Target, the DUF1320 domain-containing protein from Ascidiaceihabitans (possibly one domain of it): MSYVTTAQMIERYGRSLLLDLTDRTDPPVGEINQSTMDVAFQTAAALIDGYLATRYRLPLNPMSDLIQPLAEKLVIYDLHTYTPDQKITDEHKNAIATLKLIADGTLRLPSGGIEPQGTGGTGAQSTDRDREMTPDKLSGFI
Binder, a 68-residue minibinder, as it starts: DDDDARDFRKELIIILYQIFQALRRELEKELDRNANNFSSQELHELREIIRNFLAVILRRAIERLRAQ

The site on the target combines helical surface with two loop stretches. Target Arg24, Thr25 and Asp26 lie in one loop, His80 and Thr81 in another. Between them are greasy and aromatic helix residues such as Leu47, Tyr51, Tyr77 and Ile96, with charged neighbors Asp49, Asp78 and Lys100. The binder meets this surface with two helices. Helix 1 places Tyr17 and a group of charged residues there; helix 2 adds several arginines. Every structure and outcome here is computed from modelled complexes, not measured. Each design below alters the current lead, which at first is the starting binder.

What happens if helix 1 takes R25F while helix 2 takes A55K and R66Q?

Result: Predicted binding is much weaker, so the starting binder remains the current lead. Its Arg25 hydrogen-bonds to target Tyr77 and to the backbone of Tyr77, His80 and Tyr82, while its Arg66 forms a salt bridge with target Asp49. The model cannot place the variant reliably. Phe cannot replace Arg's hydrogen bonds, and Gln lacks its charge, which may both matter, but the three changes cannot be separated.

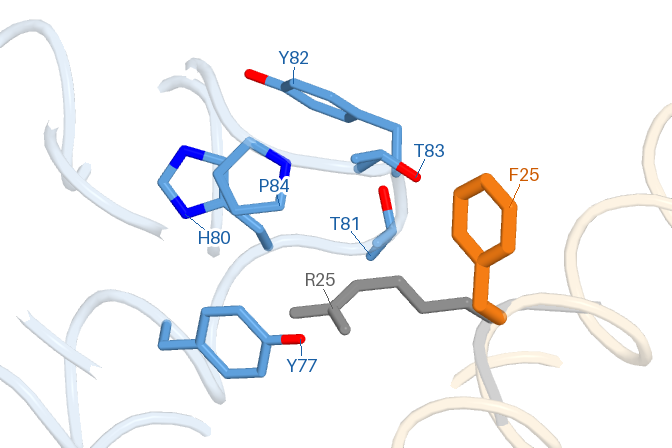
Binder change R25F, old side chain gray and new one orange, with target Tyr77, His80, Thr81, Tyr82, Thr83 and Pro84 in blue; the variant is laid onto the earlier design's pose. Dashes in these pictures mark polar contacts in a single prediction; only those that persist from model to model count as bonds in the text.

Can a smaller greasy residue stand in for the aromatic one at position 17 of helix 1, as in Y17L?

Result: Much weaker predicted binding, and the change is dropped. In the current lead, binder Tyr17 rests against target Leu47, His92 and Ile96 and hydrogen-bonds to His92. With Leu there, no reliable placement emerges. Leu is greasy but cannot make that hydrogen bond, a likely part of the loss.

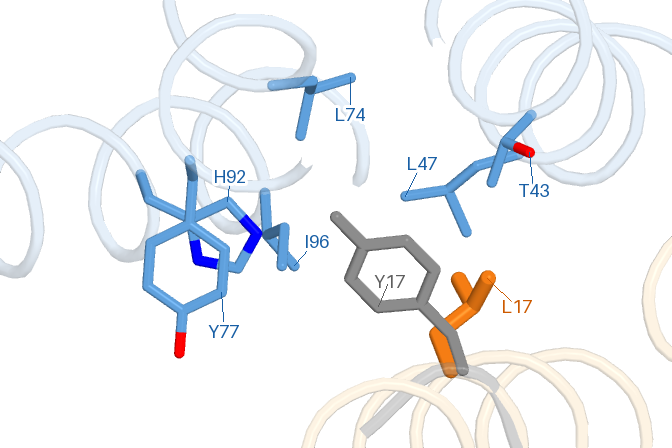
Binder change Y17L with target Thr43, Leu47, Leu74, Tyr77, His92 and Ile96, the variant laid onto the earlier design's pose.

How much does one carbon matter in helix 2, where L58V trims a side chain?

Result: The design is predicted to bind more weakly than the current lead, which stays in place. Both Leu58 and Val58 only graze target Thr43. The differences appear elsewhere: binder Lys10 leaves target Tyr51, Arg51 loses its salt bridge with Asp78, and Arg59 leaves Thr43. Val's smaller size may subtly disturb the fit, but the local contact does not show how.

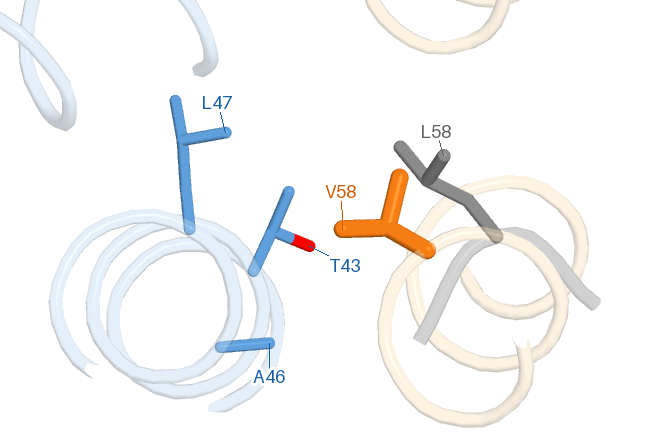
Binder change L58V with target Thr43, Ala46 and Leu47.

Does an acid on a longer arm do the same job at the end of helix 1, in D32E?

Result: Predicted binding is about unchanged, and the current lead is kept. Binder Asp32 forms a salt bridge with target Arg24; Glu32 has no lasting contact with the target. Since the charge is the same and the outcome hardly moves, this salt bridge probably contributes little.

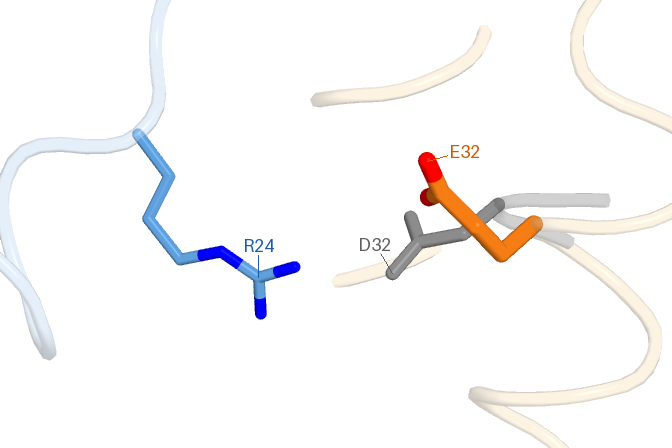
Binder change D32E with target Arg24.

Could an aromatic ring replace the arginine at position 59 of helix 2, as R59Y proposes?

Result: It makes predicted binding much weaker, and Arg59 stays. That arginine hydrogen-bonds to target Gln42 and lies against Gln42, Thr43 and Ala46. The Tyr variant has no dependable modelled placement, so its own contacts are unknown. Tyr lacks Arg's positive charge and flexible length, which may be what this spot uses.

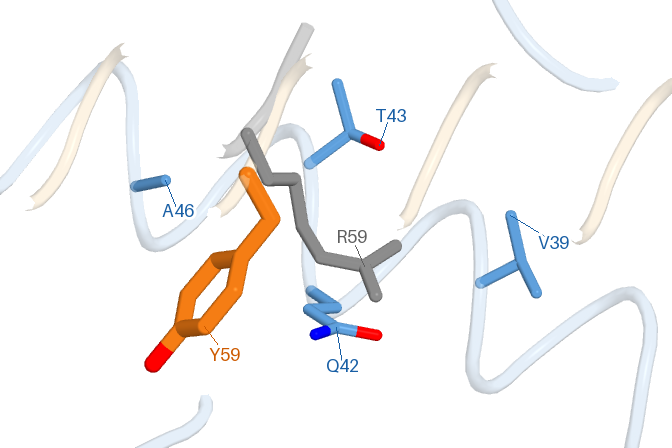
Binder change R59Y with target Val39, Gln42, Thr43 and Ala46.

Binder Arg47 in helix 2 sits near an arginine of the target. Is it better cut back to alanine, R47A?

Result: No, predicted binding is weaker, and the current lead stands. Arg47 does face the like charge of target Arg24, but it also hydrogen-bonds to that residue's backbone. Ala47 reaches nothing on the target. Losing the polar contact probably costs more than removing the repulsion gains, although several neighboring contacts also shift.

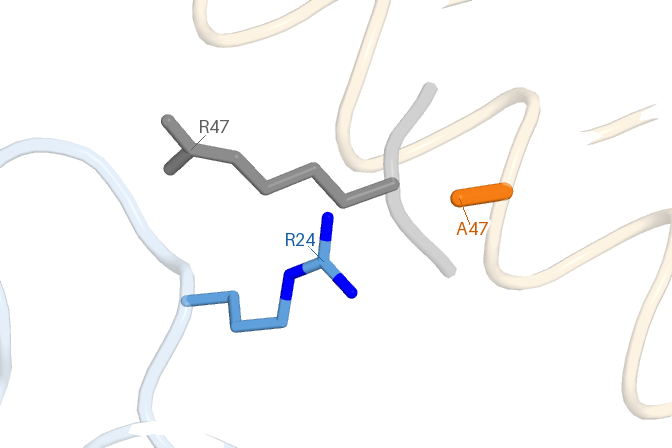
Binder change R47A with target Arg24.

What if a positive charge in helix 1 is kept but its head group is simplified, R24K?

Result: Stronger predicted binding makes this design the current lead. Like Arg24 before it, binder Lys24 forms a salt bridge with target Asp78 and hydrogen-bonds to its backbone, though the hydrogen bond to the backbone of His80 is gone. Elsewhere, binder Glu11 gains a salt bridge with target Lys100, while Arg51 loses one with Asp78. Keeping the charge fits the acidic partner; why Lys surpasses Arg is not clear from these contacts.

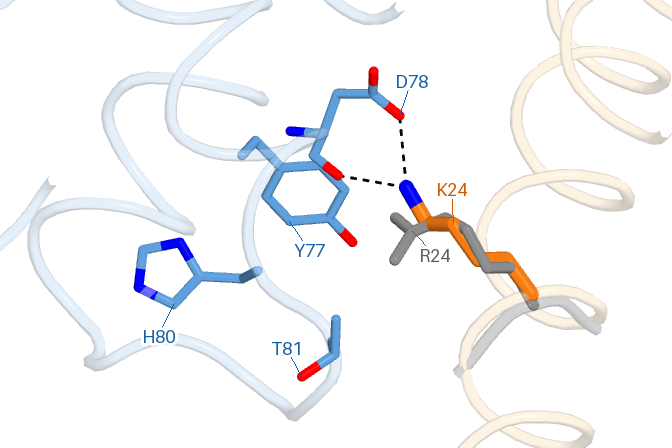
Binder change R24K with target Tyr77, Asp78, His80 and Thr81.

Is there room for a longer polar side chain at position 55 of helix 2, A55Q?

Result: Apparently not: predicted binding is much weaker and the change is not kept. Ala55 lightly touches target Val39 and Thr43, and the Gln variant yields no trustworthy placement. The likeliest reason is size, since Gln is far bulkier than Ala.

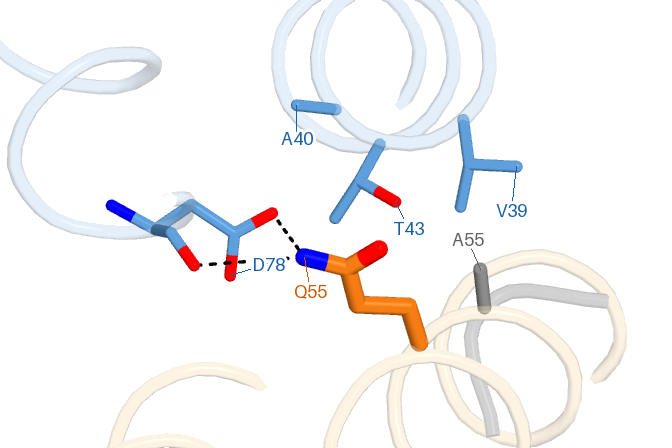
Binder change A55Q with target Val39, Ala40, Thr43 and Asp78.

How does the binder respond to K10I in helix 1 together with H44Q and R66L in helix 2?

Result: With all three, predicted binding is stronger, and the trio enters the current lead. Lys10 had touched target Tyr51 and Thr54; Ile10 meets Tyr51, Lys100, Ala103 and Asp104. Gln44 keeps His44's contact with Thr25. Leu66 keeps Gly50 but gives up Asp49 and Ala53. A greasy side chain plausibly suits Tyr51 and Ala103, yet the gain belongs to the set, not to any one change.

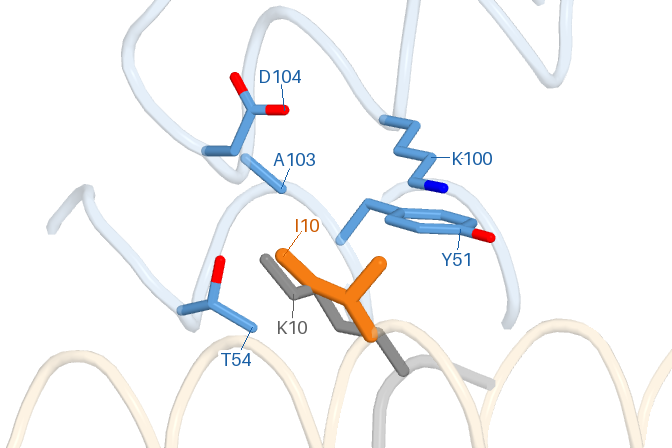
Binder change K10I with target Tyr51, Thr54, Lys100, Ala103 and Asp104.

What do three larger changes in helix 2 do at once: S40R, R51Y and I62Y?

Result: Overall, predicted binding stays about level, so the current lead is retained. Arg40 trades Ser40's hydrogen bond to the backbone of target Asp26 for one to the backbone of Arg24. Tyr51 touches the target as lightly as Arg51 did, and Tyr62 adds Leu47 and Gly50 to Ile62's contact with Ala46. Binder Arg25, however, loses its contacts with target Tyr77. Gains and losses may offset each other, hiding the separate effects.

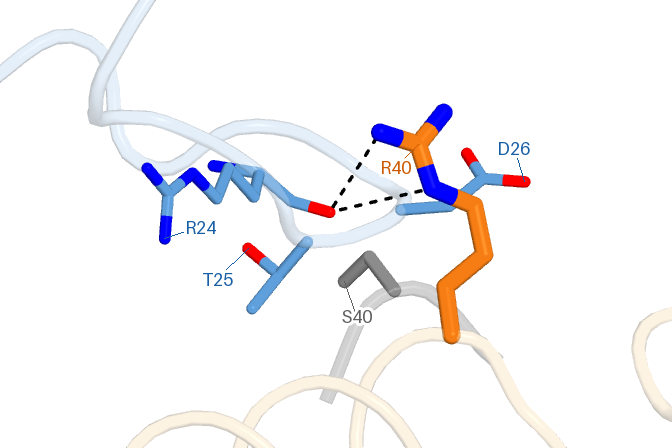
Binder change S40R with target Arg24, Thr25 and Asp26.

Position 10 now holds Ile. Would a larger greasy residue, I10F, do more?

Result: Predicted binding is weaker, and Ile10 stays. Phe10 keeps target Tyr51 and Ala103 and adds Thr54, but loses Lys100 and Asp104. Nearby, binder Ile13 leaves Gly50 and Tyr51, and Tyr17 leaves Ile96. The bulkier ring probably disturbs its neighbors, so being greasy is not enough here.

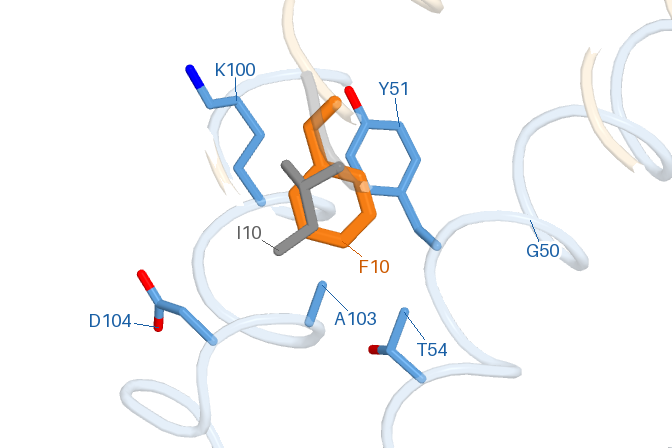
Binder change I10F with target Gly50, Tyr51, Thr54, Lys100, Ala103 and Asp104.

What does an aromatic residue do alone at position 40 of helix 2, in S40Y?

Result: This one falls far behind the current lead in predicted binding and is set aside. Oddly, Tyr40 touches more of the target: Arg24 as well as the Thr25 and Asp26 that Ser40 already met. It also hydrogen-bonds to the backbone of Arg24 instead of Asp26. Some helix 1 contacts disappear, including binder Arg25's hydrogen bond to the backbone of His80, but the contacts do not fully explain so large a drop.

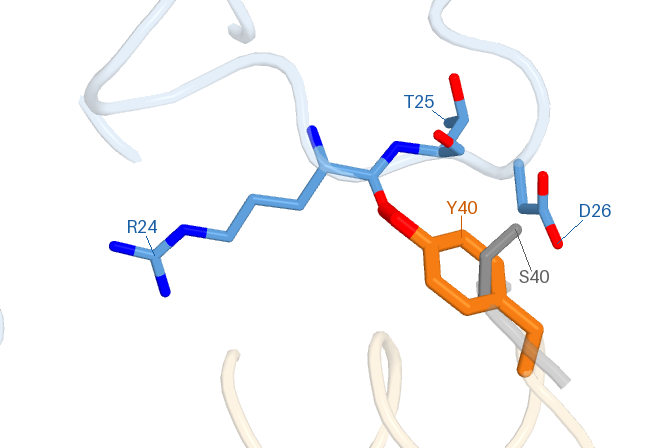
Binder change S40Y with target Arg24, Thr25 and Asp26.

Can threonine serve at two polar positions together, Q21T in helix 1 and S40T in helix 2?

Result: Much weaker predicted binding leaves the current lead untouched. Gln21's hydrogen bond to target Asp78 gives way to a contact between Thr21 and Tyr77. Ser40 had met Thr25 and Asp26, whereas Thr40 holds no target residue steadily. Lost polar contacts may contribute, but the share of each change is unknown.

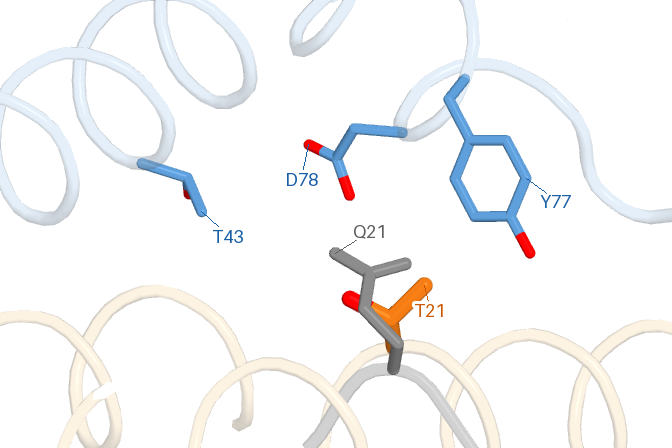
Binder change Q21T with target Thr43, Tyr77 and Asp78.

Position 55 is revisited with a compact, rigid residue, A55P. Does it fit in helix 2?

Result: The prediction is again much weaker binding, and Ala55 remains. Pro55 does rest on target Val39, and binder Arg59 regains contact with Gln42, but Ile10 loses Lys100, Ala103 and Asp104. Proline usually disrupts a helix, which is a likely reason here and a different one from Gln's bulk.

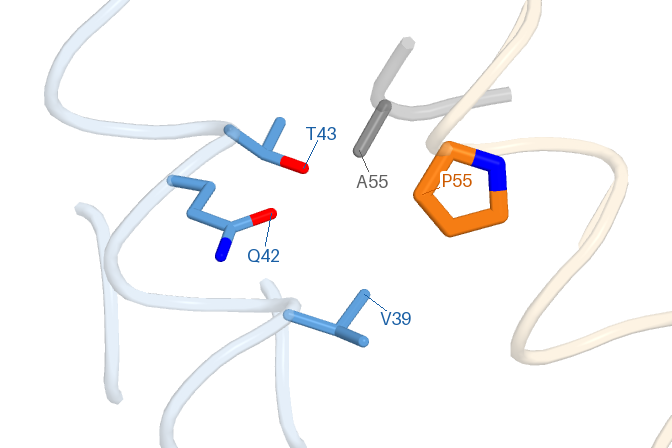
Binder change A55P with target Val39, Gln42 and Thr43.

What can R9N do in helix 1, at a position with no lasting contact to the target?

Result: It gives stronger predicted binding and becomes the current lead. Asn9 makes no lasting contact either. Instead, binder Arg47 now meets target Thr81, and Arg51 hydrogen-bonds to the backbone of Asp78 and His80, while Arg25 loses hydrogen bonds to the backbone of Tyr77 and His80. The contacts record this rearrangement but not why removing a positive charge at position 9 helps.

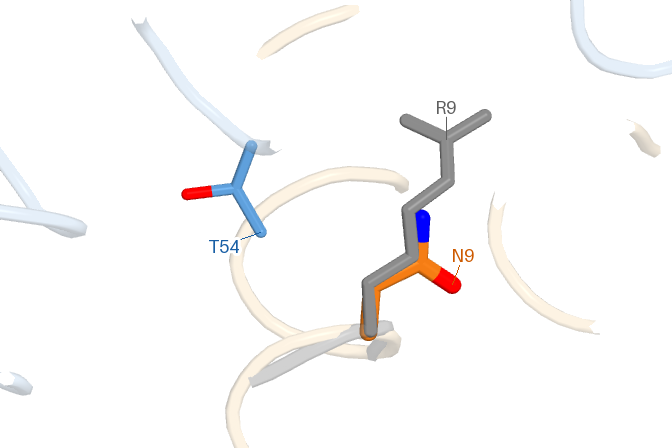
Binder change R9N with target Thr54, the old binder laid onto the new pose.

What follows from removing a side chain in helix 1, I14G, while making helix 2 greasier with E48L?

Result: The pair is predicted to bind more strongly, and both changes are carried forward. Ile14 had touched target Ile96; Gly14 offers a hydrogen bond from its own backbone to Tyr51. Glu48's hydrogen bond to Thr36 is replaced by Leu48's contact with Ser35 and Val39. Leu beside Val39 is a sensible greasy match, but the binder also shifts on the target, and the two changes are not tested apart.

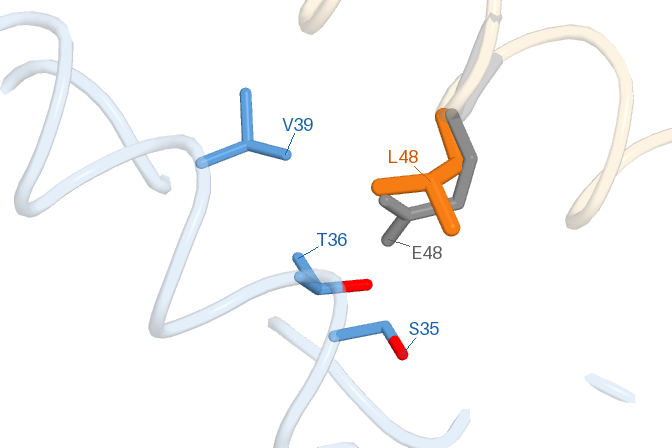
Binder change E48L with target Ser35, Thr36 and Val39, the old binder laid onto the new pose.

Would added acid near target Arg24 help, using Q44E in helix 2 alongside D4E near the binder's start?

Result: Predicted binding barely differs, and the current lead is kept. Gln44 hydrogen-bonds to the backbone of Arg24 and touches Thr25; Glu44 touches both residues and forms a salt bridge with Arg24. Position 4 has no lasting contact before or after. The new charge pairing may simply replace what the hydrogen bond supplied, though the pose shifts too.

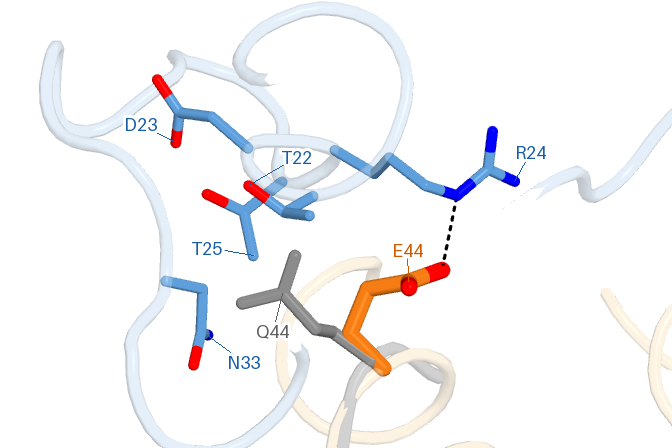
Binder change Q44E with target Thr22, Asp23, Arg24, Thr25 and Asn33.

Does reshaping a greasy side chain in helix 1 matter in L12I?

Result: Hardly at all: predicted binding is about the same, and Leu12 stays. Neither Leu12 nor Ile12 holds any target residue steadily. The two are similar in size and greasiness, which fits the flat outcome.

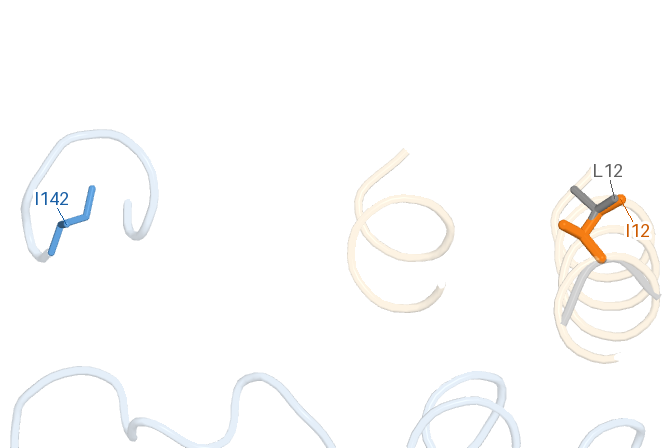
Binder change L12I with target Ile142.

And what if the acid near the binder's start is removed altogether, D4A?

Result: Predicted binding is again about even with the current lead, which is not replaced. Asp4 has no lasting contact with the target, and neither does Ala4. Its negative charge therefore seems to matter little.

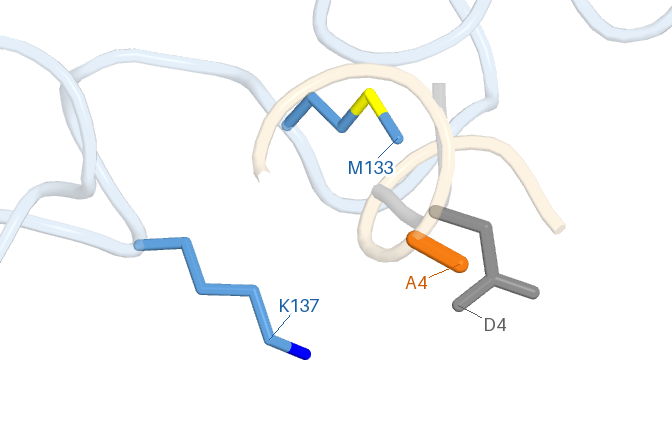
Binder change D4A with target Met133 and Lys137.

The best design overall is the one that gained I14G and E48L. It also carries R24K, K10I, H44Q, R66L and R9N, and its predicted binding is far stronger than that of the starting binder: DDDDARDFNIELIGILYQIFQALKRELEKELDRNANNFSSQELQELRLIIRNFLAVILRRAIERLLAQ

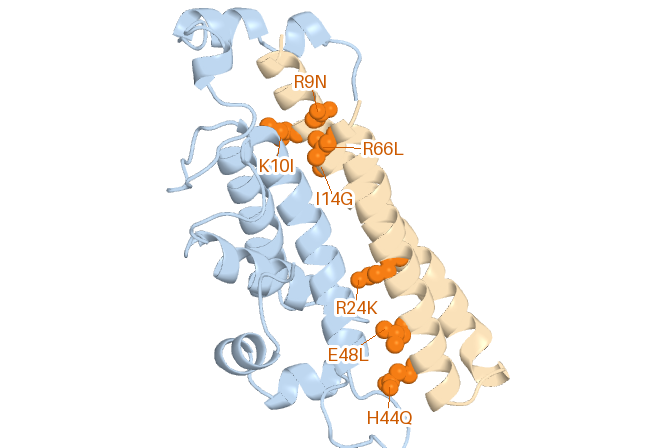
The whole final complex, target pale blue and binder pale orange, with side chains that differ from the start as orange spheres.

What does this target want from a binder? In helix 1, the predictions favor a greasy but not oversized residue at position 10, facing target Tyr51 and Ala103: Ile does better than Phe, although its gain over Lys came with other changes. They favor Tyr at 17, able to touch Leu47 and Ile96 and hydrogen-bond to His92, and a positive charge at 24, preferably Lys, for Asp78. Gln21 also reaches Asp78, but its value was never tested alone.

In helix 2, position 55 calls for Ala. Gln and Pro each fail there, and Lys fails in company. Arg59 is better kept than changed to Tyr, and in the final model it forms a salt bridge with target Asp49. Leu at 58 is favored over Val, and Arg at 47 over Ala. Ser40 suits the loop at Thr25 and Asp26: Tyr is much worse, Thr is worse alongside another change, and Arg is tolerated only within a mixed set. Leu48 and Leu66 arrived in successful groups, so their own worth is less certain.

The predictions advise against bulk at 55, an aromatic at 40 or 59, and trading away Tyr17. They also caution against counting contacts as proof of value: losing the salt bridge from Asp32 changes little, while R9N helps without touching the target. Only experiments can show whether any of these designs binds.